# Design review of a minibinder for a Micromonosporaceae type VII secretion target

This site poses a problem of mixed chemistry. The target, a type VII secretion target protein from Micromonosporaceae (possibly one domain of it), presents helices and loops where leucines, valines and aromatic rings lie among polar and charged groups. A 91-residue helical minibinder has to cover the hydrophobic parts without stranding the polar ones. All structures and binding outcomes here are computer predictions, not measurements.

Target sequence: MTLKAAIDALHTDATTWDETSGVLSRAAEEANALTLTEGQLSWASRPTGLLDTYAEIQAKVGALLAQGAQTHAELARTLDQVATAYERDDEQAAARLGGVWDVRD

Starting binder: LEELIEFLDALPDVWEELKGLDPESDEAREKQVEIIEEGAAILESELEEFEEENEDDDDPDVEPIVEFFEVVIDAFLEALEQFQARRAARS

Each step mutates the best binder so far, called the parent sequence, and is compared with it.

Step 1. The prediction for Gln32 to Leu, Glu67 to Met and Phe76 to Met is a large setback. In the parent, Gln32 in helix 2 lies against target Trp17 and hydrogen-bonds to His72, while Glu67 and Phe76 in helix 3 touch target Leu34 and Leu65. Leucine cannot make that bond, but the mutant has no reliable docked structure, so the cause stays open.

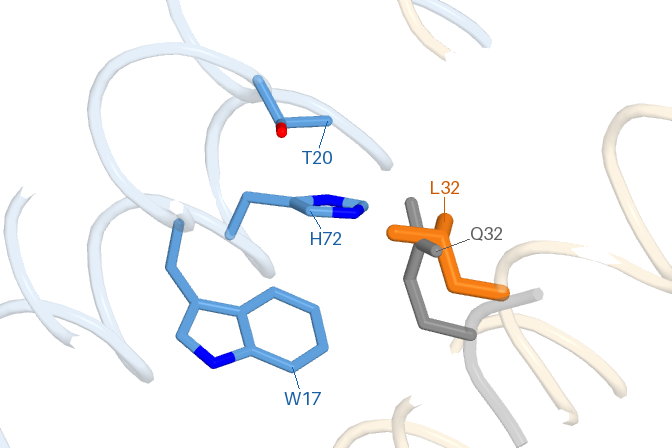
Gln32 to Leu near target Trp17, Thr20 and His72, with the old side chain gray, the new one orange and target residues blue. Here and below, any dashes link polar atoms that lie close in one sampled model; some don't hold up in repeat predictions, and the text doesn't count them.

Step 2. For this binder, Glu67 to Val with Glu78 to Trp is predicted to be binding-neutral. Valine keeps the contact with target Leu34, and tryptophan extends position 78's reach from target Val23 to Glu19 and Thr20. Binder Phe68 loses target Leu34 and Leu36, which may offset the added coverage.

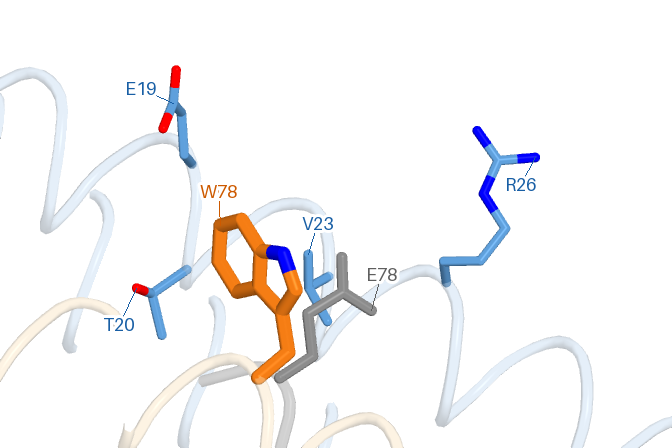
Glu78 to Trp beside target Glu19, Thr20, Val23 and Arg26.

Step 3. Carrying Gln32 to Arg, Asp61 to Glu and Glu78 to Asp, the binder is expected to bind worse than the parent sequence. Arg32 keeps target Trp17 but loses the His72 hydrogen bond. Glu61, in helix 3, escapes the like charge of target Glu38 but gives up the Arg46 salt bridge, and the shorter Asp78 no longer reaches target Val23. Any of these losses could contribute.

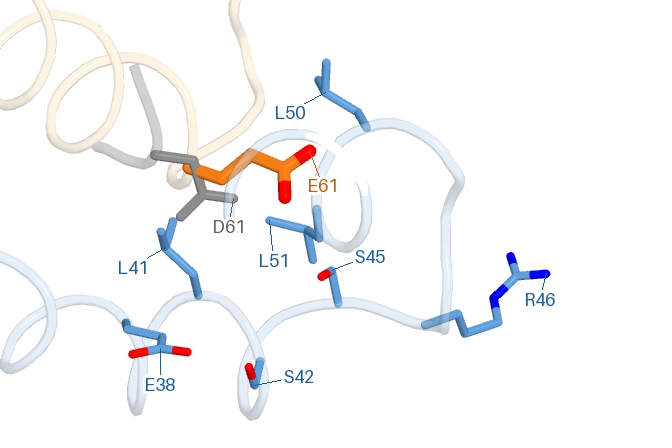
Asp61 to Glu among target Glu38, Leu41, Arg46 and Leu51.

Step 4. Introducing Trp15 to Tyr and Arg29 to Val lowers the predicted affinity. In helix 1, tyrosine preserves tryptophan's hydrogen bond to the backbone of target Leu64 but trades contact with His72 for Thr71. Valine, in helix 2, removes a salt bridge to target Asp13. The smaller ring and the missing charge are both plausible causes.

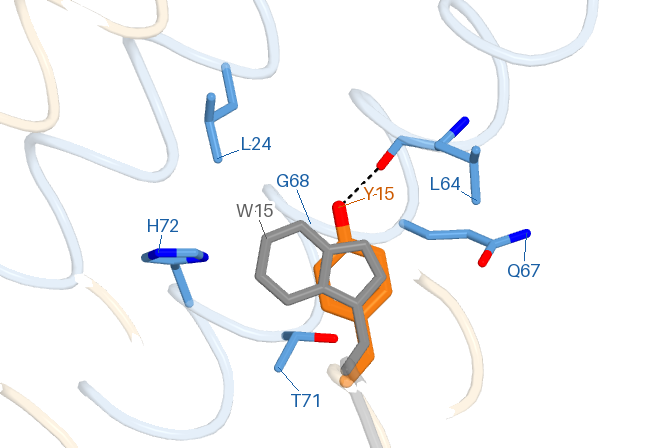
Trp15 to Tyr near target Leu64, Gln67, Gly68, Thr71 and His72.

Step 5. Phe68 to Gln with Phe69 to Tyr amounts to a neutral change in predicted binding. Phe68 covers a hydrophobic patch of the target. Glutamine gives up Leu34, Leu36 and Val61 there but hydrogen-bonds to Tyr54 and the Ala31 backbone, which may compensate. Position 69 shifts from target Tyr54 to Ile57.

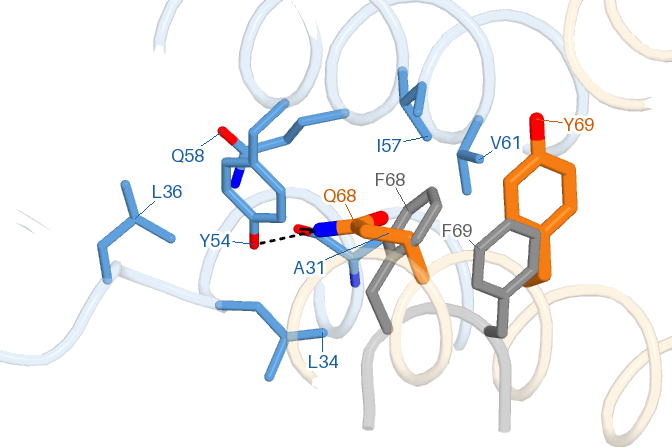
Phe68 to Gln and Phe69 to Tyr near target Ala31, Tyr54, Ile57 and Gln58.

Step 6. Together, Lys19 to Gly, Lys31 to Leu and Pro64 to Thr are predicted to help binding. Thr64, early in helix 3, touches target Leu34 as well as the Leu36 that proline reached, and nearby binder Asp61 gains hydrogen bonds to target Thr37. Gly19 forfeits a salt bridge to target Glu74, and position 31 has no lasting target contact either way. A closer fit to the target loop may explain the gain, though no mutation is tested alone. All three enter the parent sequence.

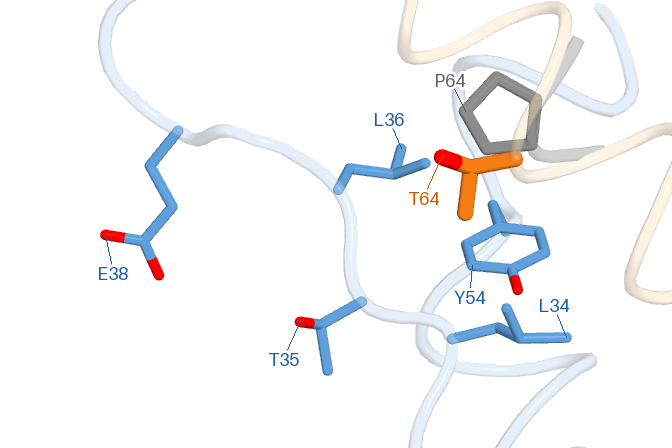
Pro64 to Thr beside target Leu34, Thr35 and Leu36.

Step 7. With Gln32 to Phe and Thr64 to Glu, the binder is expected to bind far worse than its parent. Phenylalanine touches target Trp17, Thr20 and His72 but cannot hydrogen-bond to the histidine. Glu64 loses target Leu34, and binder Asp61 loses its bond to the Thr37 backbone. A charge may sit poorly among these leucines, and position 32 may need its polar partner.

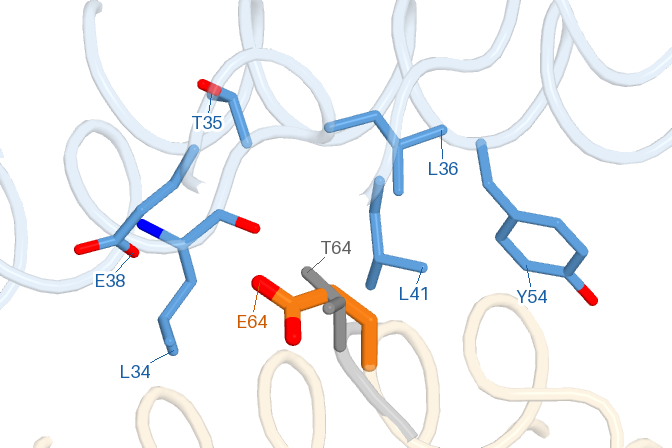
Thr64 to Glu near target Leu34, Leu36 and Glu38.

Step 8. Introducing Trp15 to His and Ala79 to Asn sharply decreases the computed affinity. Histidine only grazes target Leu64, Gln67 and Gly68, losing tryptophan's backbone hydrogen bond and its His72 contact. Asn79, in helix 3, sits more closely against target Thr20 than alanine does. Taken with step 4, this suggests that position 15 needs the large indole ring.

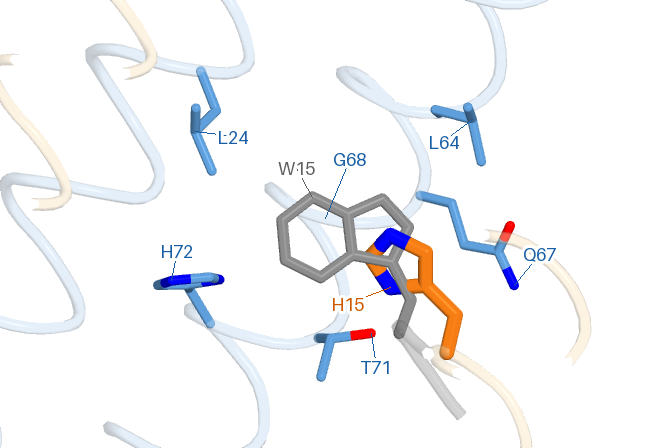
Trp15 to His near target Leu64, Gln67, Gly68 and His72.

Step 9. The forecast for Ile36 to Gln, Asp61 to Glu and Gln82 to Leu is a neutral change. Gln36, in helix 2, brushes target Leu24 and His72, where isoleucine made no lasting contact. Glu61 exchanges the bonds to target Thr37 for one to Ser42. Leu82, in helix 3, stays against target Glu19 and Thr20 without glutamine's hydrogen bonds. Small gains and losses may cancel.

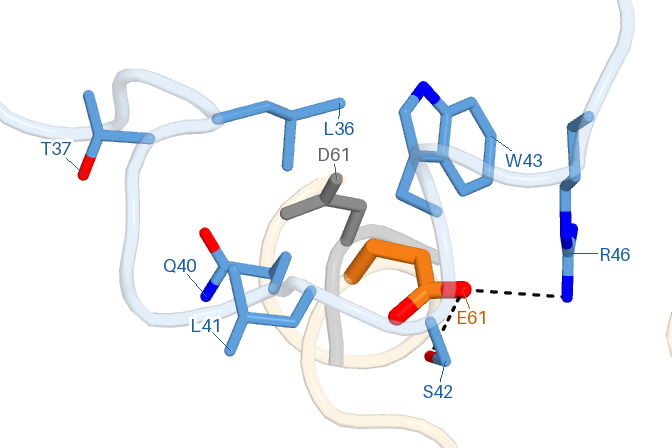
Asp61 to Glu near target Leu36, Thr37, Gln40, Ser42 and Trp43.

Step 10. For this binder, Leu1 to Gln, Leu18 to Phe and Asp59 to Glu are predicted to hinder binding. Phe18, in helix 1, adds target His72 to leucine's contacts with Trp17, Thr71 and Leu75. The terminal residue loses target Gly49, and loop position 59 stays marginal. Binder Pro12 loses its backbone bond to target Gln67, so the bulkier ring may displace helix 1.

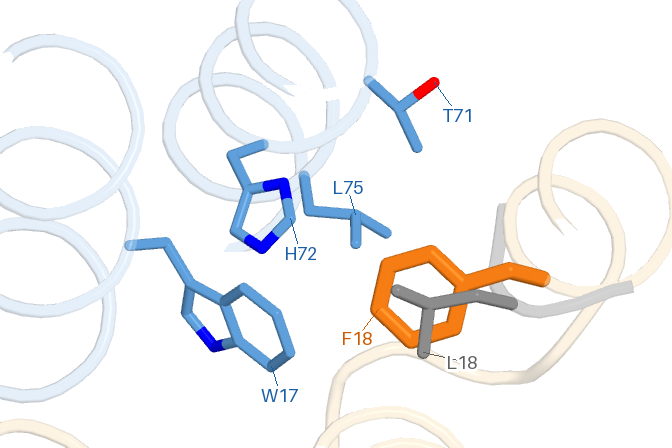
Leu18 to Phe among target Trp17, Thr71, His72 and Leu75.

Step 11. Carrying Thr64 to Asn and Phe76 to Leu, the binder is modelled as binding worse than the parent sequence. Asparagine lacks threonine's methyl group and only skims the target loop at Thr35 and Leu36. Leucine scarcely reaches target Leu24 and Leu65, both of which phenylalanine touches. Each mutation probably leaves hydrophobic surface less well covered.

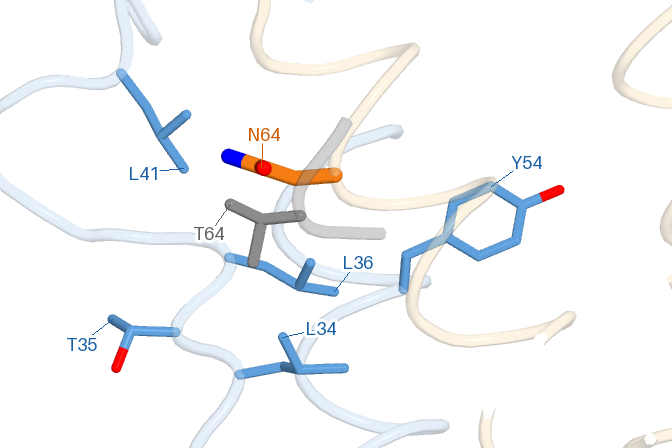
Thr64 to Asn beside target Leu34, Thr35 and Leu36.

Step 12. Introducing Ala75 to Pro and Glu78 to Pro greatly reduces the predicted affinity. Pro75 sits closer to target Val23 and Ala27 than alanine does, while Pro78 loses Val23. Proline has no backbone NH to sustain a helix, so a pair within helix 3 probably distorts it. Consistent with that, binder Asp61 loses its bonds to target Thr37.

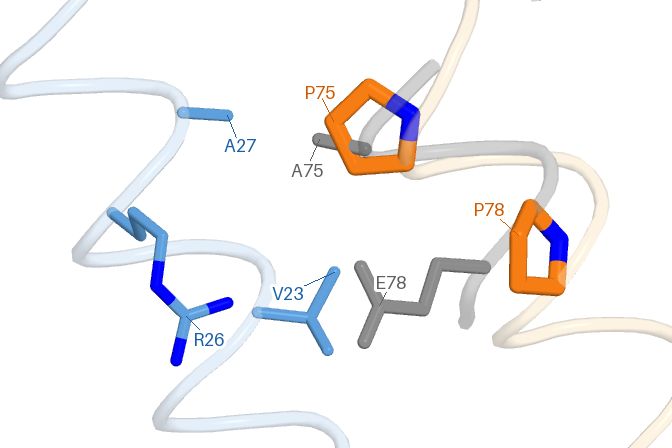
Ala75 to Pro and Glu78 to Pro opposite target Val23, Arg26 and Ala27.

Step 13. The prediction for Glu24 to Asn with Arg86 to Met is an improvement. Asn24, in a loop, keeps the contacts with target Leu10 and Leu79 without holding a charge against them. Met86, late in helix 3, rests on target Asp13 and Thr16 and gives up arginine's salt bridge, while binder Arg29 regains its own bridge to Asp13. Less charge against nonpolar atoms may be the benefit. Both mutations carry forward.

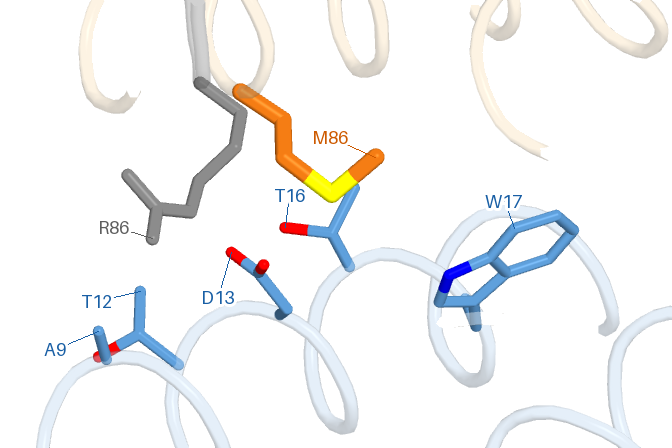
Arg86 to Met near target Thr12, Asp13, Thr16 and Trp17.

Step 14. Leu11 to Phe with Glu53 to Gln is expected to hinder binding. Position 11 in helix 1 touches target Leu64 before and after, and position 53 in helix 2 stays off the interface. Neighbouring binder Pro12 loses both target Leu64 and its bond to Gln67, suggesting that the ring crowds this stretch.

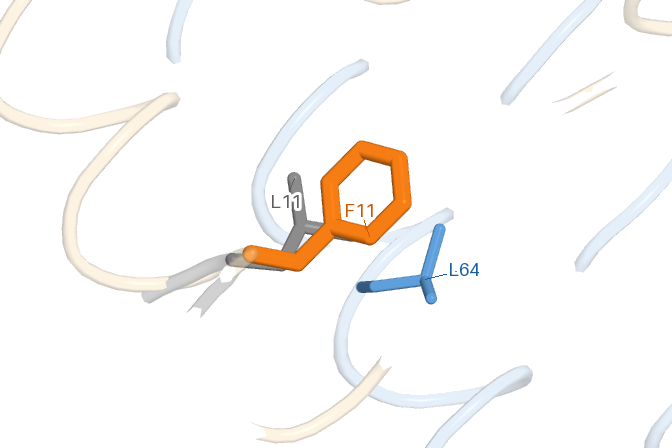
Leu11 to Phe against target Leu64.

Step 15. With Ile5 to Trp and Arg29 to Lys, the binder is predicted to bind like its parent. Isoleucine in helix 1 only grazes target Ile57, whereas tryptophan spreads over Glu56, Ile57 and Lys60. Lysine preserves the salt bridge to target Asp13. The contacts do not explain why the extra coverage brings no gain.

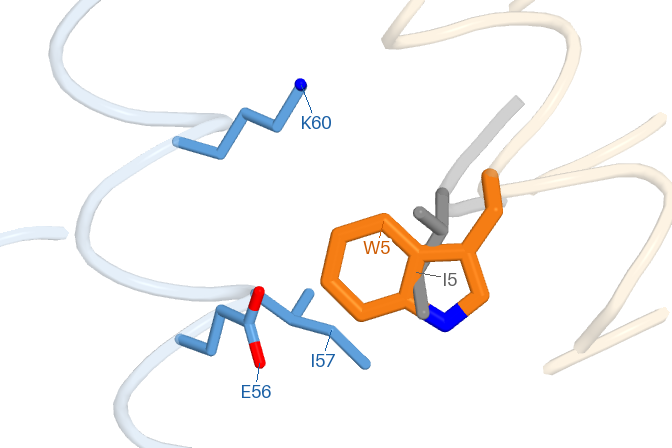
Ile5 to Trp beside target Glu56, Ile57 and Lys60.

Step 16. Introducing Pro12 to Ser and Ile65 to Val leaves the computed affinity essentially unchanged. Serine loses target Leu64 but keeps the backbone bond to Gln67 and adds a side-chain bond to it. Valine, in helix 3, retains target Tyr54 and trades Leu36 and Leu51 for Leu50. Both positions appear to tolerate a modest change.

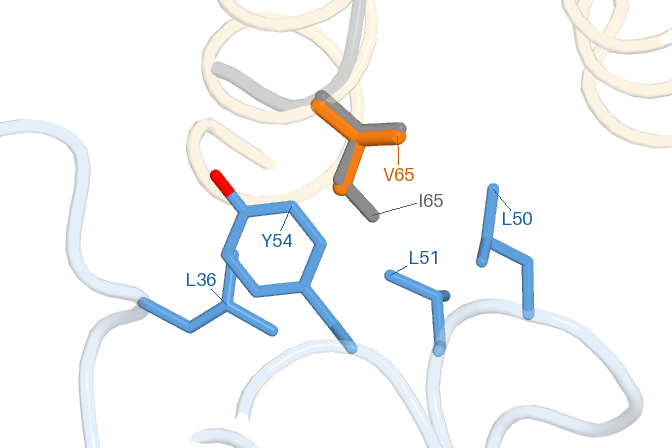
Ile65 to Val among target Leu36, Leu50, Leu51 and Tyr54.

Step 17. Gln82 to Leu with Arg90 to His comes out as a predicted improvement. Leucine replaces hydrogen bonds to target Thr20 with packing against Glu19 and Thr20. Near the binder's C terminus, histidine hydrogen-bonds to target Asp13 in place of arginine's salt bridge and loses Ala9. Leu82 also appears in the neutral step 9, so the gain may depend on His90 or on the surrounding sequence. Both join the parent sequence.

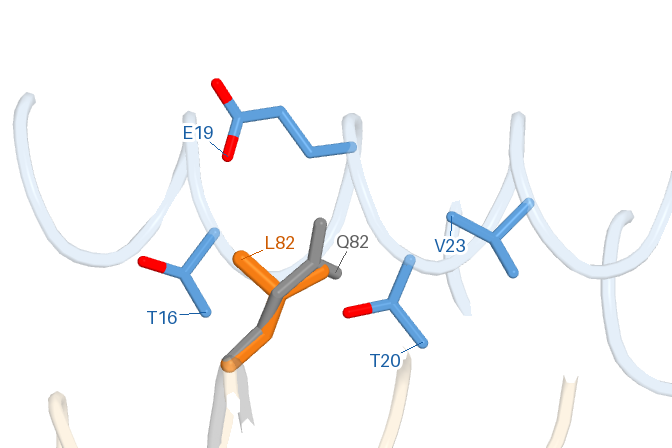
Gln82 to Leu near target Thr16, Glu19, Thr20 and Val23.

Step 18. For this binder, Leu43 to Phe with Asp61 to Glu is modelled as binding-neutral. Phe43 reaches from helix 2 to target Val61, a contact leucine lacks, while binder Val72 loses target Val61 and Leu65. Glu61 trades hydrogen bonds to target Thr37 and Trp43 for a salt bridge to Arg46. These exchanges seem roughly even.

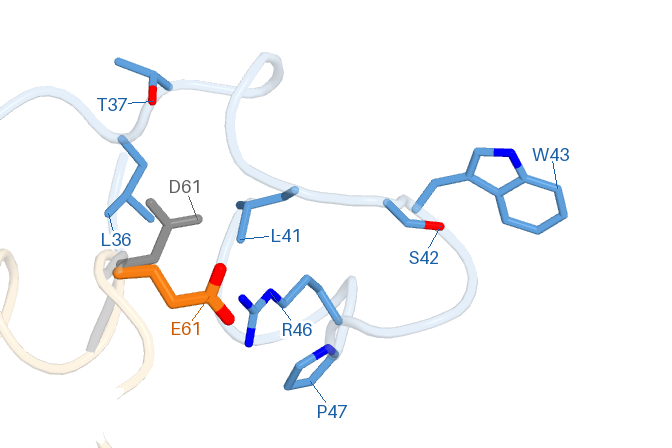
Asp61 to Glu near target Leu36, Thr37, Trp43 and Arg46.

Step 19. Carrying Asp61 to Glu and Phe83 to Met, the binder is expected to bind worse than the parent sequence. Glu61 again swaps its hydrogen bonds for target Arg46. Phe83, in helix 3, spans target Thr16, Trp17, Thr20 and His72, of which methionine keeps only Trp17. Since Glu61 appears in two neutral variants, the lost ring is the likelier cause.

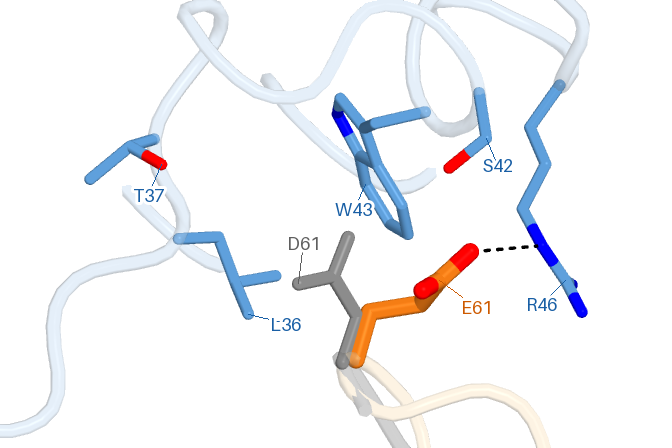
Asp61 to Glu beside target Leu36, Thr37, Ser42, Trp43 and Arg46.

The best design overall comes from step 17 and carries Lys19 to Gly, Glu24 to Asn, Lys31 to Leu, Pro64 to Thr, Gln82 to Leu, Arg86 to Met and Arg90 to His. It is predicted to bind far better than the starting binder, with a confidently modelled interface.

Final binder: LEELIEFLDALPDVWEELGGLDPNSDEARELQVEIIEEGAAILESELEEFEEENEDDDDPDVETIVEFFEVVIDAFLEALELFQAMRAAHS

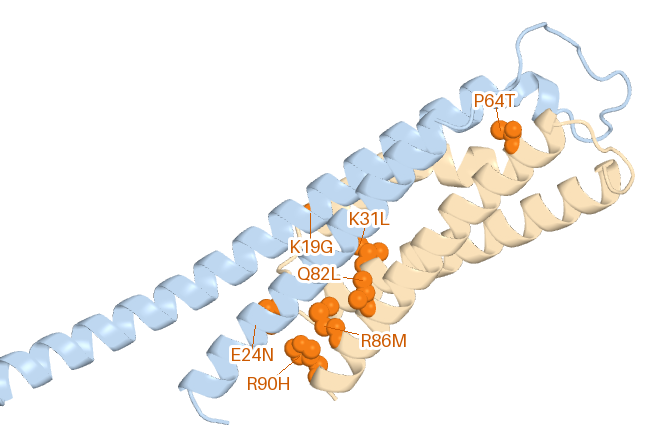
The final complex, with the target pale blue, the binder pale orange and side chains that differ from the start shown as orange spheres.

The predictions favor a binder that surrounds target Trp17 and His72 with large rings and a polar partner, though every inference rests on mutations made in groups. On the binder, that means Trp15, which also bonds to the target Leu64 backbone, Phe83, and Gln32 for its hydrogen bond to His72. Binder Leu8, Leu11, Val72 and Phe76 cover the target's hydrophobic stripe from Ile57 to Leu65. Phe68 sits there too, although glutamine is tolerated alongside Tyr69.

At the target loop around Leu34 to Trp43, the predictions favor the small, branched Thr64 and a hydrogen-bonding Asp61, and no variant with the longer Glu61 improves on its parent. Along the target helix from Leu10 to Thr20, they favor largely uncharged side chains: Asn24, Leu82, Met86 and His90. They disfavor prolines in the middle of helix 3, smaller side chains at 15, 76 and 83, bulkier ones at 11 and 18, glutamate or asparagine at 64, and losing the hydrogen bond at 32. Extra surface alone, as with tryptophan at 5 or 78, brings no predicted gain.